The target is an HTH GntR-type domain-containing protein from Enterobacteriaceae, possibly one domain of a longer chain. Its binding site spans helices and neighbouring loops, mixing hydrophobic side chains with polar and charged ones. The binder is a 126-residue nanobody (VHH).

Target sequence: MGHKPLYRQIADRIREQITCGELKPGDALPTESALQTEFGVSRVTVRQALRQLVEQQILESIQGSGTYVKEERVNYDYFSVNQF

Starting nanobody: EVQLLESGGGLVQAGDSLRLSCAASGRTSLSISMGWFRQAPGKEREFVAAINVVSDNTYYADSVKGRFTISRDNAKNTVYLQMNSLKPEDTAIYYCAALVSLWATSPADEKEYNYWGQGTQVTVSS

Residues are numbered sequentially along each chain, not by an antibody scheme. All structures and binding changes here come from computation, and none was measured in a lab.

At the start, the nanobody's CDR1 loop lies along the target helix bearing Arg13, Glu16, Gln17 and Cys20. CDR2 meets the target around Phe39, and CDR3 reaches target Leu23 and Pro30. Each variant makes one nanobody substitution and is compared with the baseline, the best design so far, initially the starting nanobody.

What happens with W103L, in CDR3?

Prediction: Affinity is much lower. In the baseline, Trp103 rests against target Leu23, Leu29 and Pro30, a hydrophobic patch well suited to a broad ring. Leucine is also hydrophobic but may cover too little of it. The variant cannot be placed reliably on the target, so its contacts are unknown.

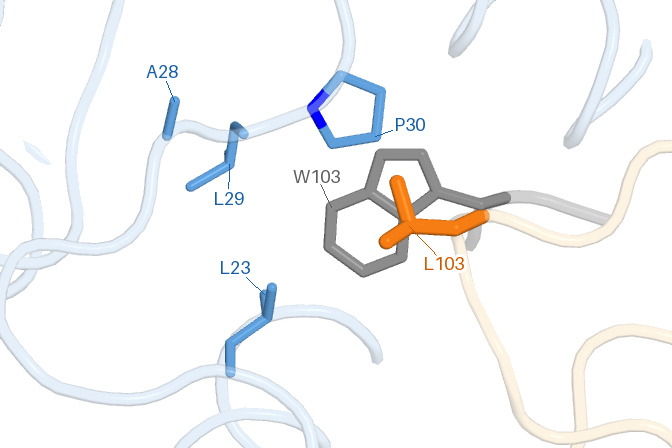
W103L beside target Leu23, Ala28, Leu29 and Pro30, with the old side chain in gray, the new one in orange and target residues in blue. Dashes in these pictures mark polar contacts in a single prediction; the discussion ignores those that don't recur across predictions.

How does W103K fare at the same position?

Prediction: Affinity decreases. Lys103 keeps no consistent contact with the target, where tryptophan touched three residues. A flexible, charged chain is probably a poor partner for this nonpolar patch. Yet it costs less than leucine, so hydrophobicity alone does not account for the results.

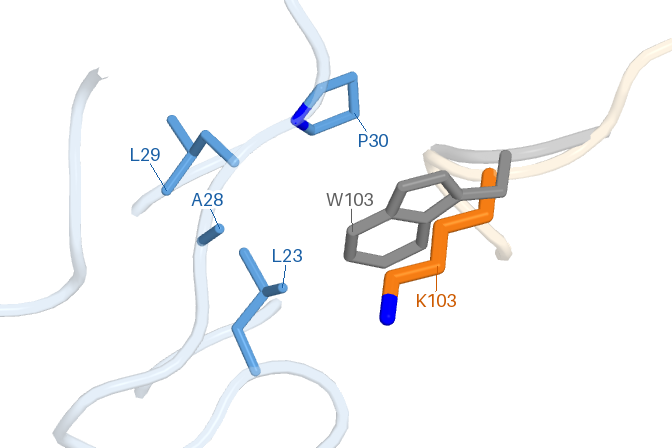
W103K with target Leu23, Ala28, Leu29 and Pro30.

What does S55K do in CDR2?

Prediction: The substitution strongly destabilizes the complex. Ser55 hydrogen-bonds to the backbone of target Phe39 and sits against Gly40. Lysine is probably too long to make the same close approach, although the variant yields no dependable pose in which to check this.

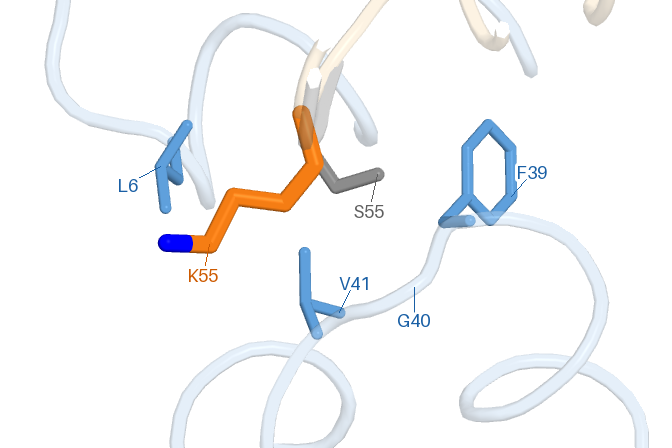
S55K with target Leu6, Phe39, Gly40 and Val41.

What is the effect of L102K, in CDR3?

Prediction: Affinity decreases sharply. Leu102 nestles among target Ile14, Gln17, Leu23, Pro30 and Phe39, a largely hydrophobic set. The lysine variant's binding position is uncertain, but a charge here would plausibly give up water without gaining a partner.

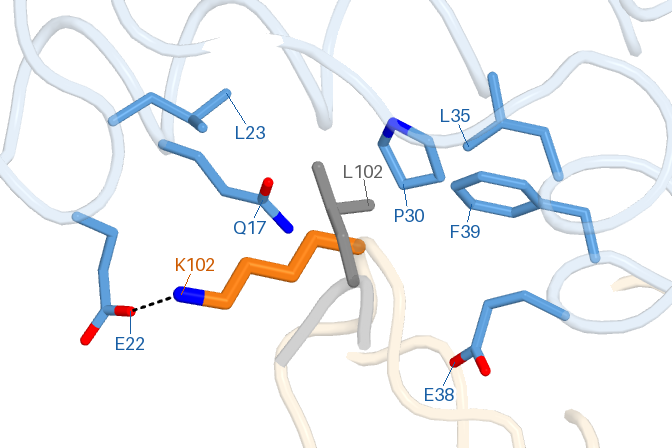
L102K with target residues including Gln17, Leu23, Pro30 and Phe39.

And what about L102W?

Prediction: Affinity is far lower, again with no trustworthy pose. Tryptophan keeps the hydrophobic character of Leu102 but is much larger and more rigid. Taken with the lysine result, this suggests that the space between target Ile14, Pro30 and Phe39 selects for shape as well as chemistry.

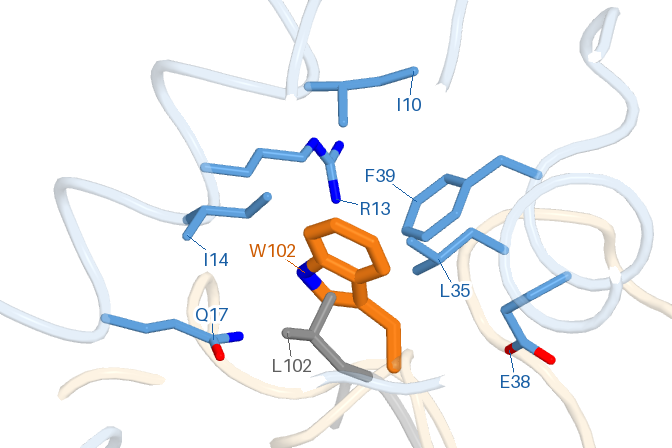
L102W with target residues including Ile10, Ile14, Gln17 and Phe39.

How does the complex respond to S31I, in CDR1?

Prediction: Affinity increases, and this variant becomes the baseline. Both serine and isoleucine hydrogen-bond to target Arg13 through their backbone. The new side chain adds no target contact, and nanobody Val54 loses its contact with target Ile10, so the contacts do not explain the gain. A branched side chain might help set the loop's shape, but that is conjecture.

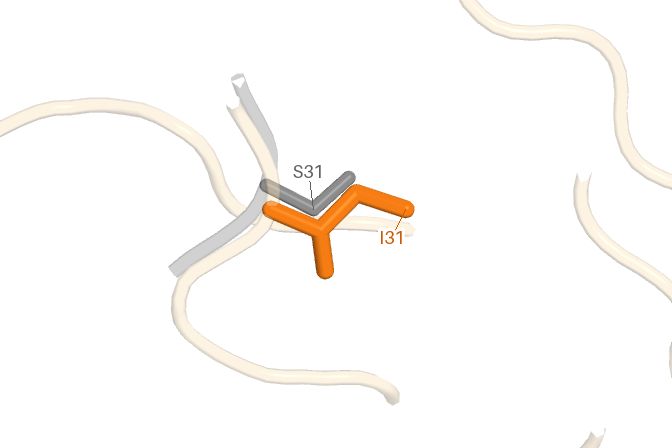
S31I, with no target residue near enough to be drawn.

With Ile31 in place, what does V54W do in CDR2?

Prediction: The complex is strongly destabilized. Val54 lies against target Arg13 and Phe39, and tryptophan keeps both while also reaching Gln9 and Ile10. CDR1 gains hydrogen bonds, from Ser29 to target Arg13 and Glu16 and from the Leu30 backbone to Arg13.

However, nanobody Ile31 loses its hydrogen bond to target Arg13, Leu30 leaves target Gln17, and Asn52 no longer rests on target Phe39. The bulky ring seems to force a different fit, and its added contacts do not make up for the change.

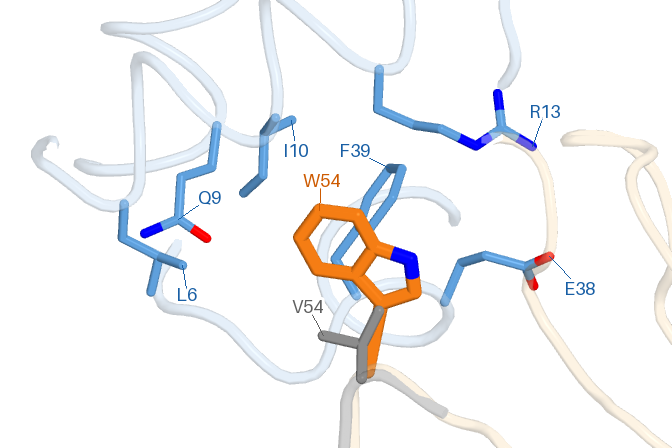
V54W with target residues including Gln9, Ile10, Arg13 and Phe39, the old binder overlaid on the new pose.

What follows from V54T?

Prediction: Affinity is much lower, and the nanobody finds no reliable placement. Threonine has nearly the shape of valine, with a hydroxyl in place of one methyl group. This suggests that the surface formed by target Phe39 and Arg13 prefers a nonpolar partner, even when the size is unchanged.

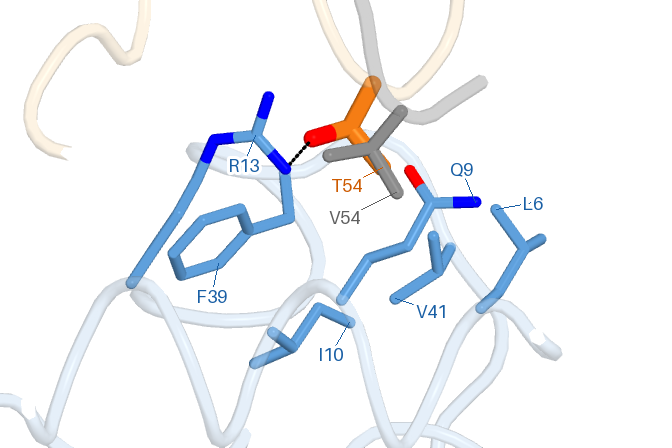
V54T with target residues including Ile10, Arg13 and Phe39.

Back in CDR3, how does W103Y compare?

Prediction: Affinity is about the same, and the baseline keeps Trp103. Tyrosine holds on to target Leu23 and Pro30, gives up Leu29 and adds a hydrogen bond to the backbone of Ala28. That bond may offset the smaller ring. Set beside leucine and lysine, the result points to an aromatic face as the useful feature.

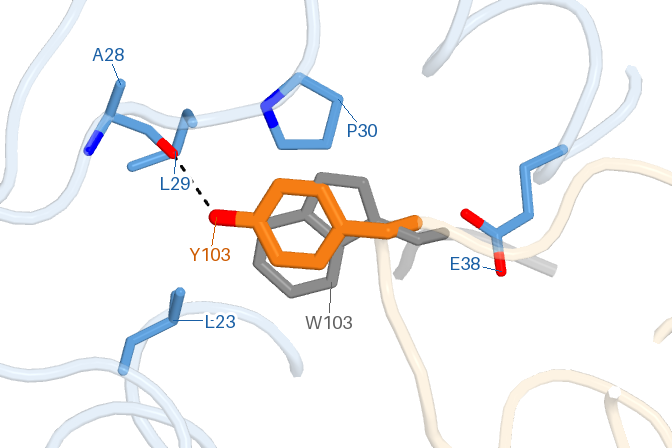
W103Y with target residues including Leu23, Ala28, Leu29 and Pro30.

What does L102R do?

Prediction: Affinity decreases steeply. In the current baseline, Leu102 touches target Ile14, Gln17, Pro30 and Phe39, whereas the arginine variant has no well-defined pose. Arginine is both long and charged, so it likely shares the drawbacks of lysine and tryptophan in this hydrophobic space.

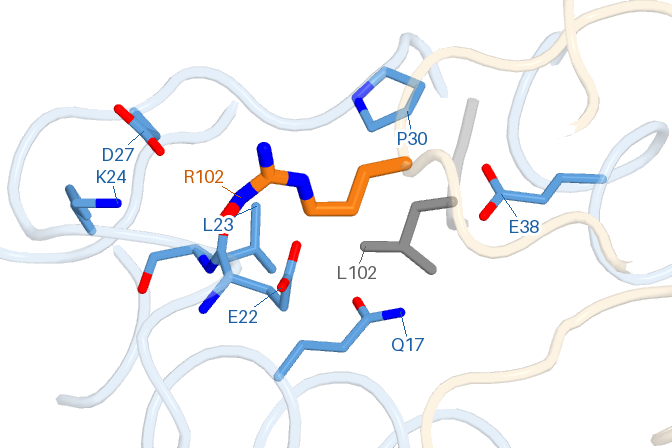
L102R with target residues including Gln17, Glu22, Leu23 and Pro30.

How does V54I turn out?

Prediction: Affinity is essentially unchanged, and Val54 stays. Isoleucine lies against the same target residues, Arg13 and Phe39. Elsewhere, the backbone of nanobody Ser29 gains a hydrogen bond to target Arg13, while Asn52 loses its packing against target Phe39. Position 54 appears to accept one extra carbon if the side chain remains branched and nonpolar.

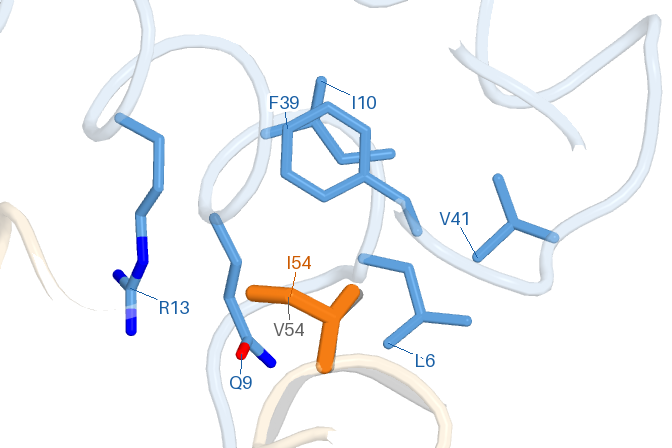
V54I with target residues including Ile10, Arg13 and Phe39.

What is the result of A104S, in CDR3?

Prediction: The substitution greatly destabilizes the complex. Ala104 only grazes target Glu38, and serine does the same, so the contacts offer no explanation. The added hydroxyl could disturb the loop that presents Leu102 and Trp103, though this is only a possibility.

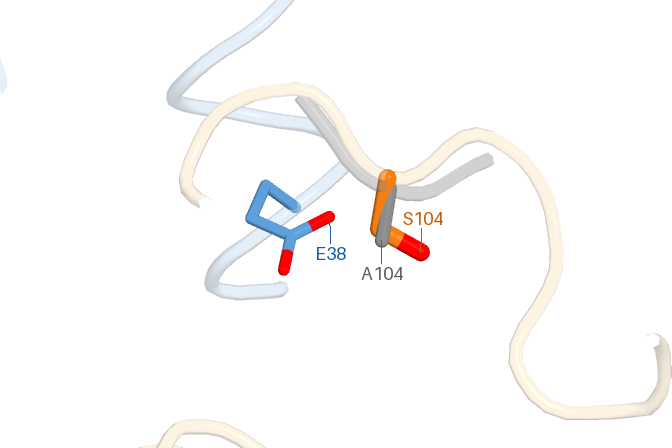
A104S with target Glu38.

What does W103L do now that the baseline carries Ile31?

Prediction: Affinity is again far lower. This time there is a pose to inspect: Leu103 touches only target Pro30, having lost the tryptophan's contacts with Leu23 and Leu29. Its neighbour Leu102 also loses contact with target Ile14. The ring may therefore both cover its own patch and help seat the residue next to it.

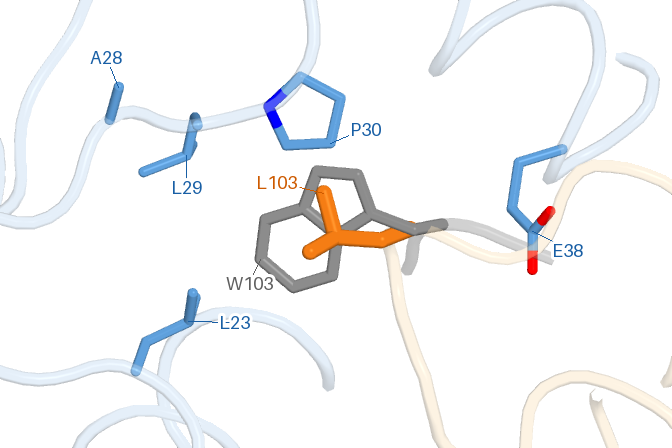
W103L in the Ile31 background, with target residues including Leu23, Leu29 and Pro30.

How does S29K, in CDR1, affect the complex?

Prediction: It stabilizes the complex and joins S31I in the baseline. Like serine, Lys29 lies against target Glu16. Its positive charge could suit that acidic residue, but no salt bridge appears, and it also comes close to the like charge of target Lys4. The contacts thus leave the gain largely unexplained.

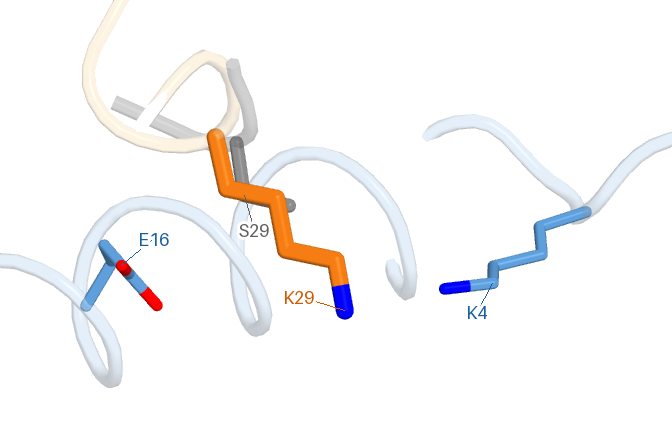
S29K with target Lys4 and Glu16.

On this baseline, what happens with A104Q?

Prediction: Affinity is much lower. With Lys29 present, the backbone of Ala104 hydrogen-bonds to target Glu38. Gln104 loses that bond and makes only glancing contact with the glutamate. Serine and glutamine are both larger and more polar than alanine, so a small nonpolar residue may best preserve this stretch of loop.

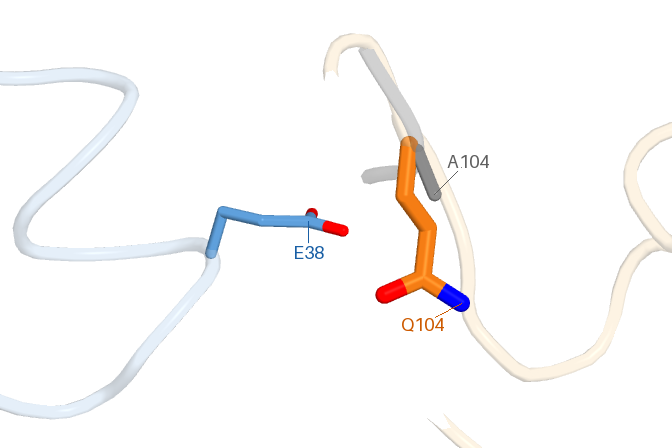
A104Q with target Glu38.

What does R27H do in CDR1?

Prediction: Affinity decreases. Arg27 forms a salt bridge with target Glu16 and rests on Cys20. Histidine keeps the Cys20 contact, but makes only a hydrogen bond to Glu16. Because histidine is shorter and mostly uncharged at neutral pH, the loss of the charge pair is the likely cause.

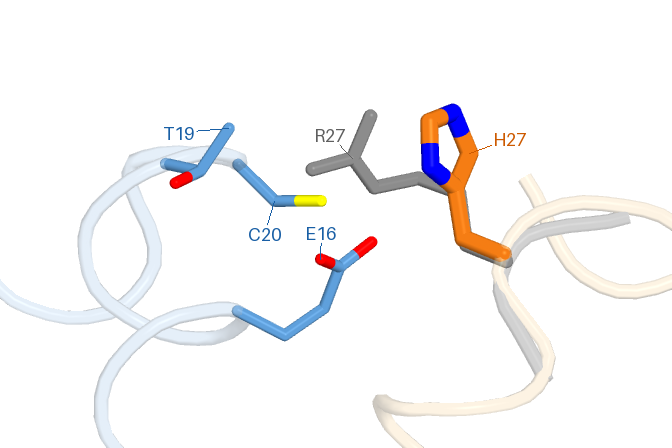
R27H with target Glu16, Thr19 and Cys20.

What comes of N57H, in CDR2?

Prediction: Affinity hardly changes, and the baseline keeps Asn57. Asparagine just brushes target Gly40, while histidine settles against it. Glycine has no side chain to pack with, so this contact at the rim probably adds little.

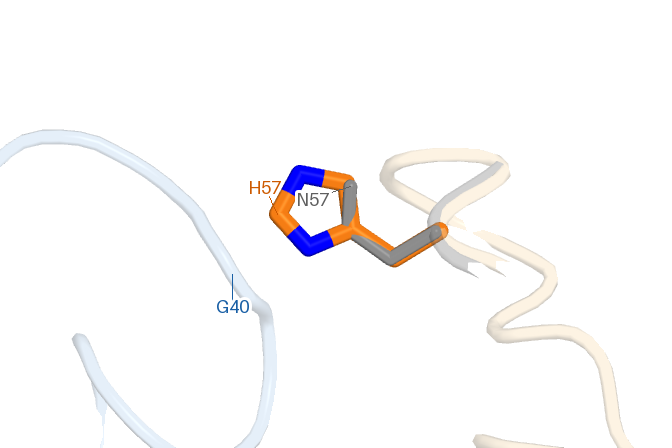
N57H with target Gly40.

The best design overall carries S31I and S29K, both in CDR1. Its predicted affinity is much higher than that of the starting nanobody, and its modelled interface is of moderate confidence.

Final nanobody: EVQLLESGGGLVQAGDSLRLSCAASGRTKLIISMGWFRQAPGKEREFVAAINVVSDNTYYADSVKGRFTISRDNAKNTVYLQMNSLKPEDTAIYYCAALVSLWATSPADEKEYNYWGQGTQVTVSS

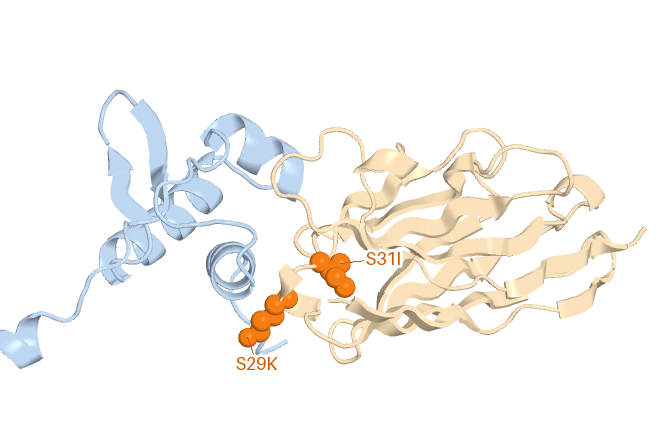
The whole final complex, with the target in pale blue, the binder in pale orange and the side chains that differ from the start as orange spheres.

Against this target, the predictions favor a closely fitted hydrophobic centre. Nanobody position 102 does best with leucine, among target Ile14, Leu23, Pro30 and Phe39. Position 103 calls for an aromatic ring, tryptophan or tyrosine, over target Leu23 and Pro30. Position 54 suits valine or isoleucine against target Arg13 and Phe39.

Around that centre, the predictions favor arginine at nanobody position 27 to pair with target Glu16, serine at 55 to reach the backbone of target Phe39, and alanine at 104 beside target Glu38. They also prefer lysine at 29 and isoleucine at 31 to serine, for reasons the contacts leave open, while 57 accepts asparagine or histidine. Nanobody Leu30, Ile32, Asn52 and Val100 also contact the target, but are never varied.

The computed results argue against positive charge at 55, 102 or 103, tryptophan at 54 or 102, leucine at 103, histidine at 27, and polar replacements at 54 or 104. They also caution against judging a substitution by its contacts alone, since touching more of this target does not ensure higher predicted affinity.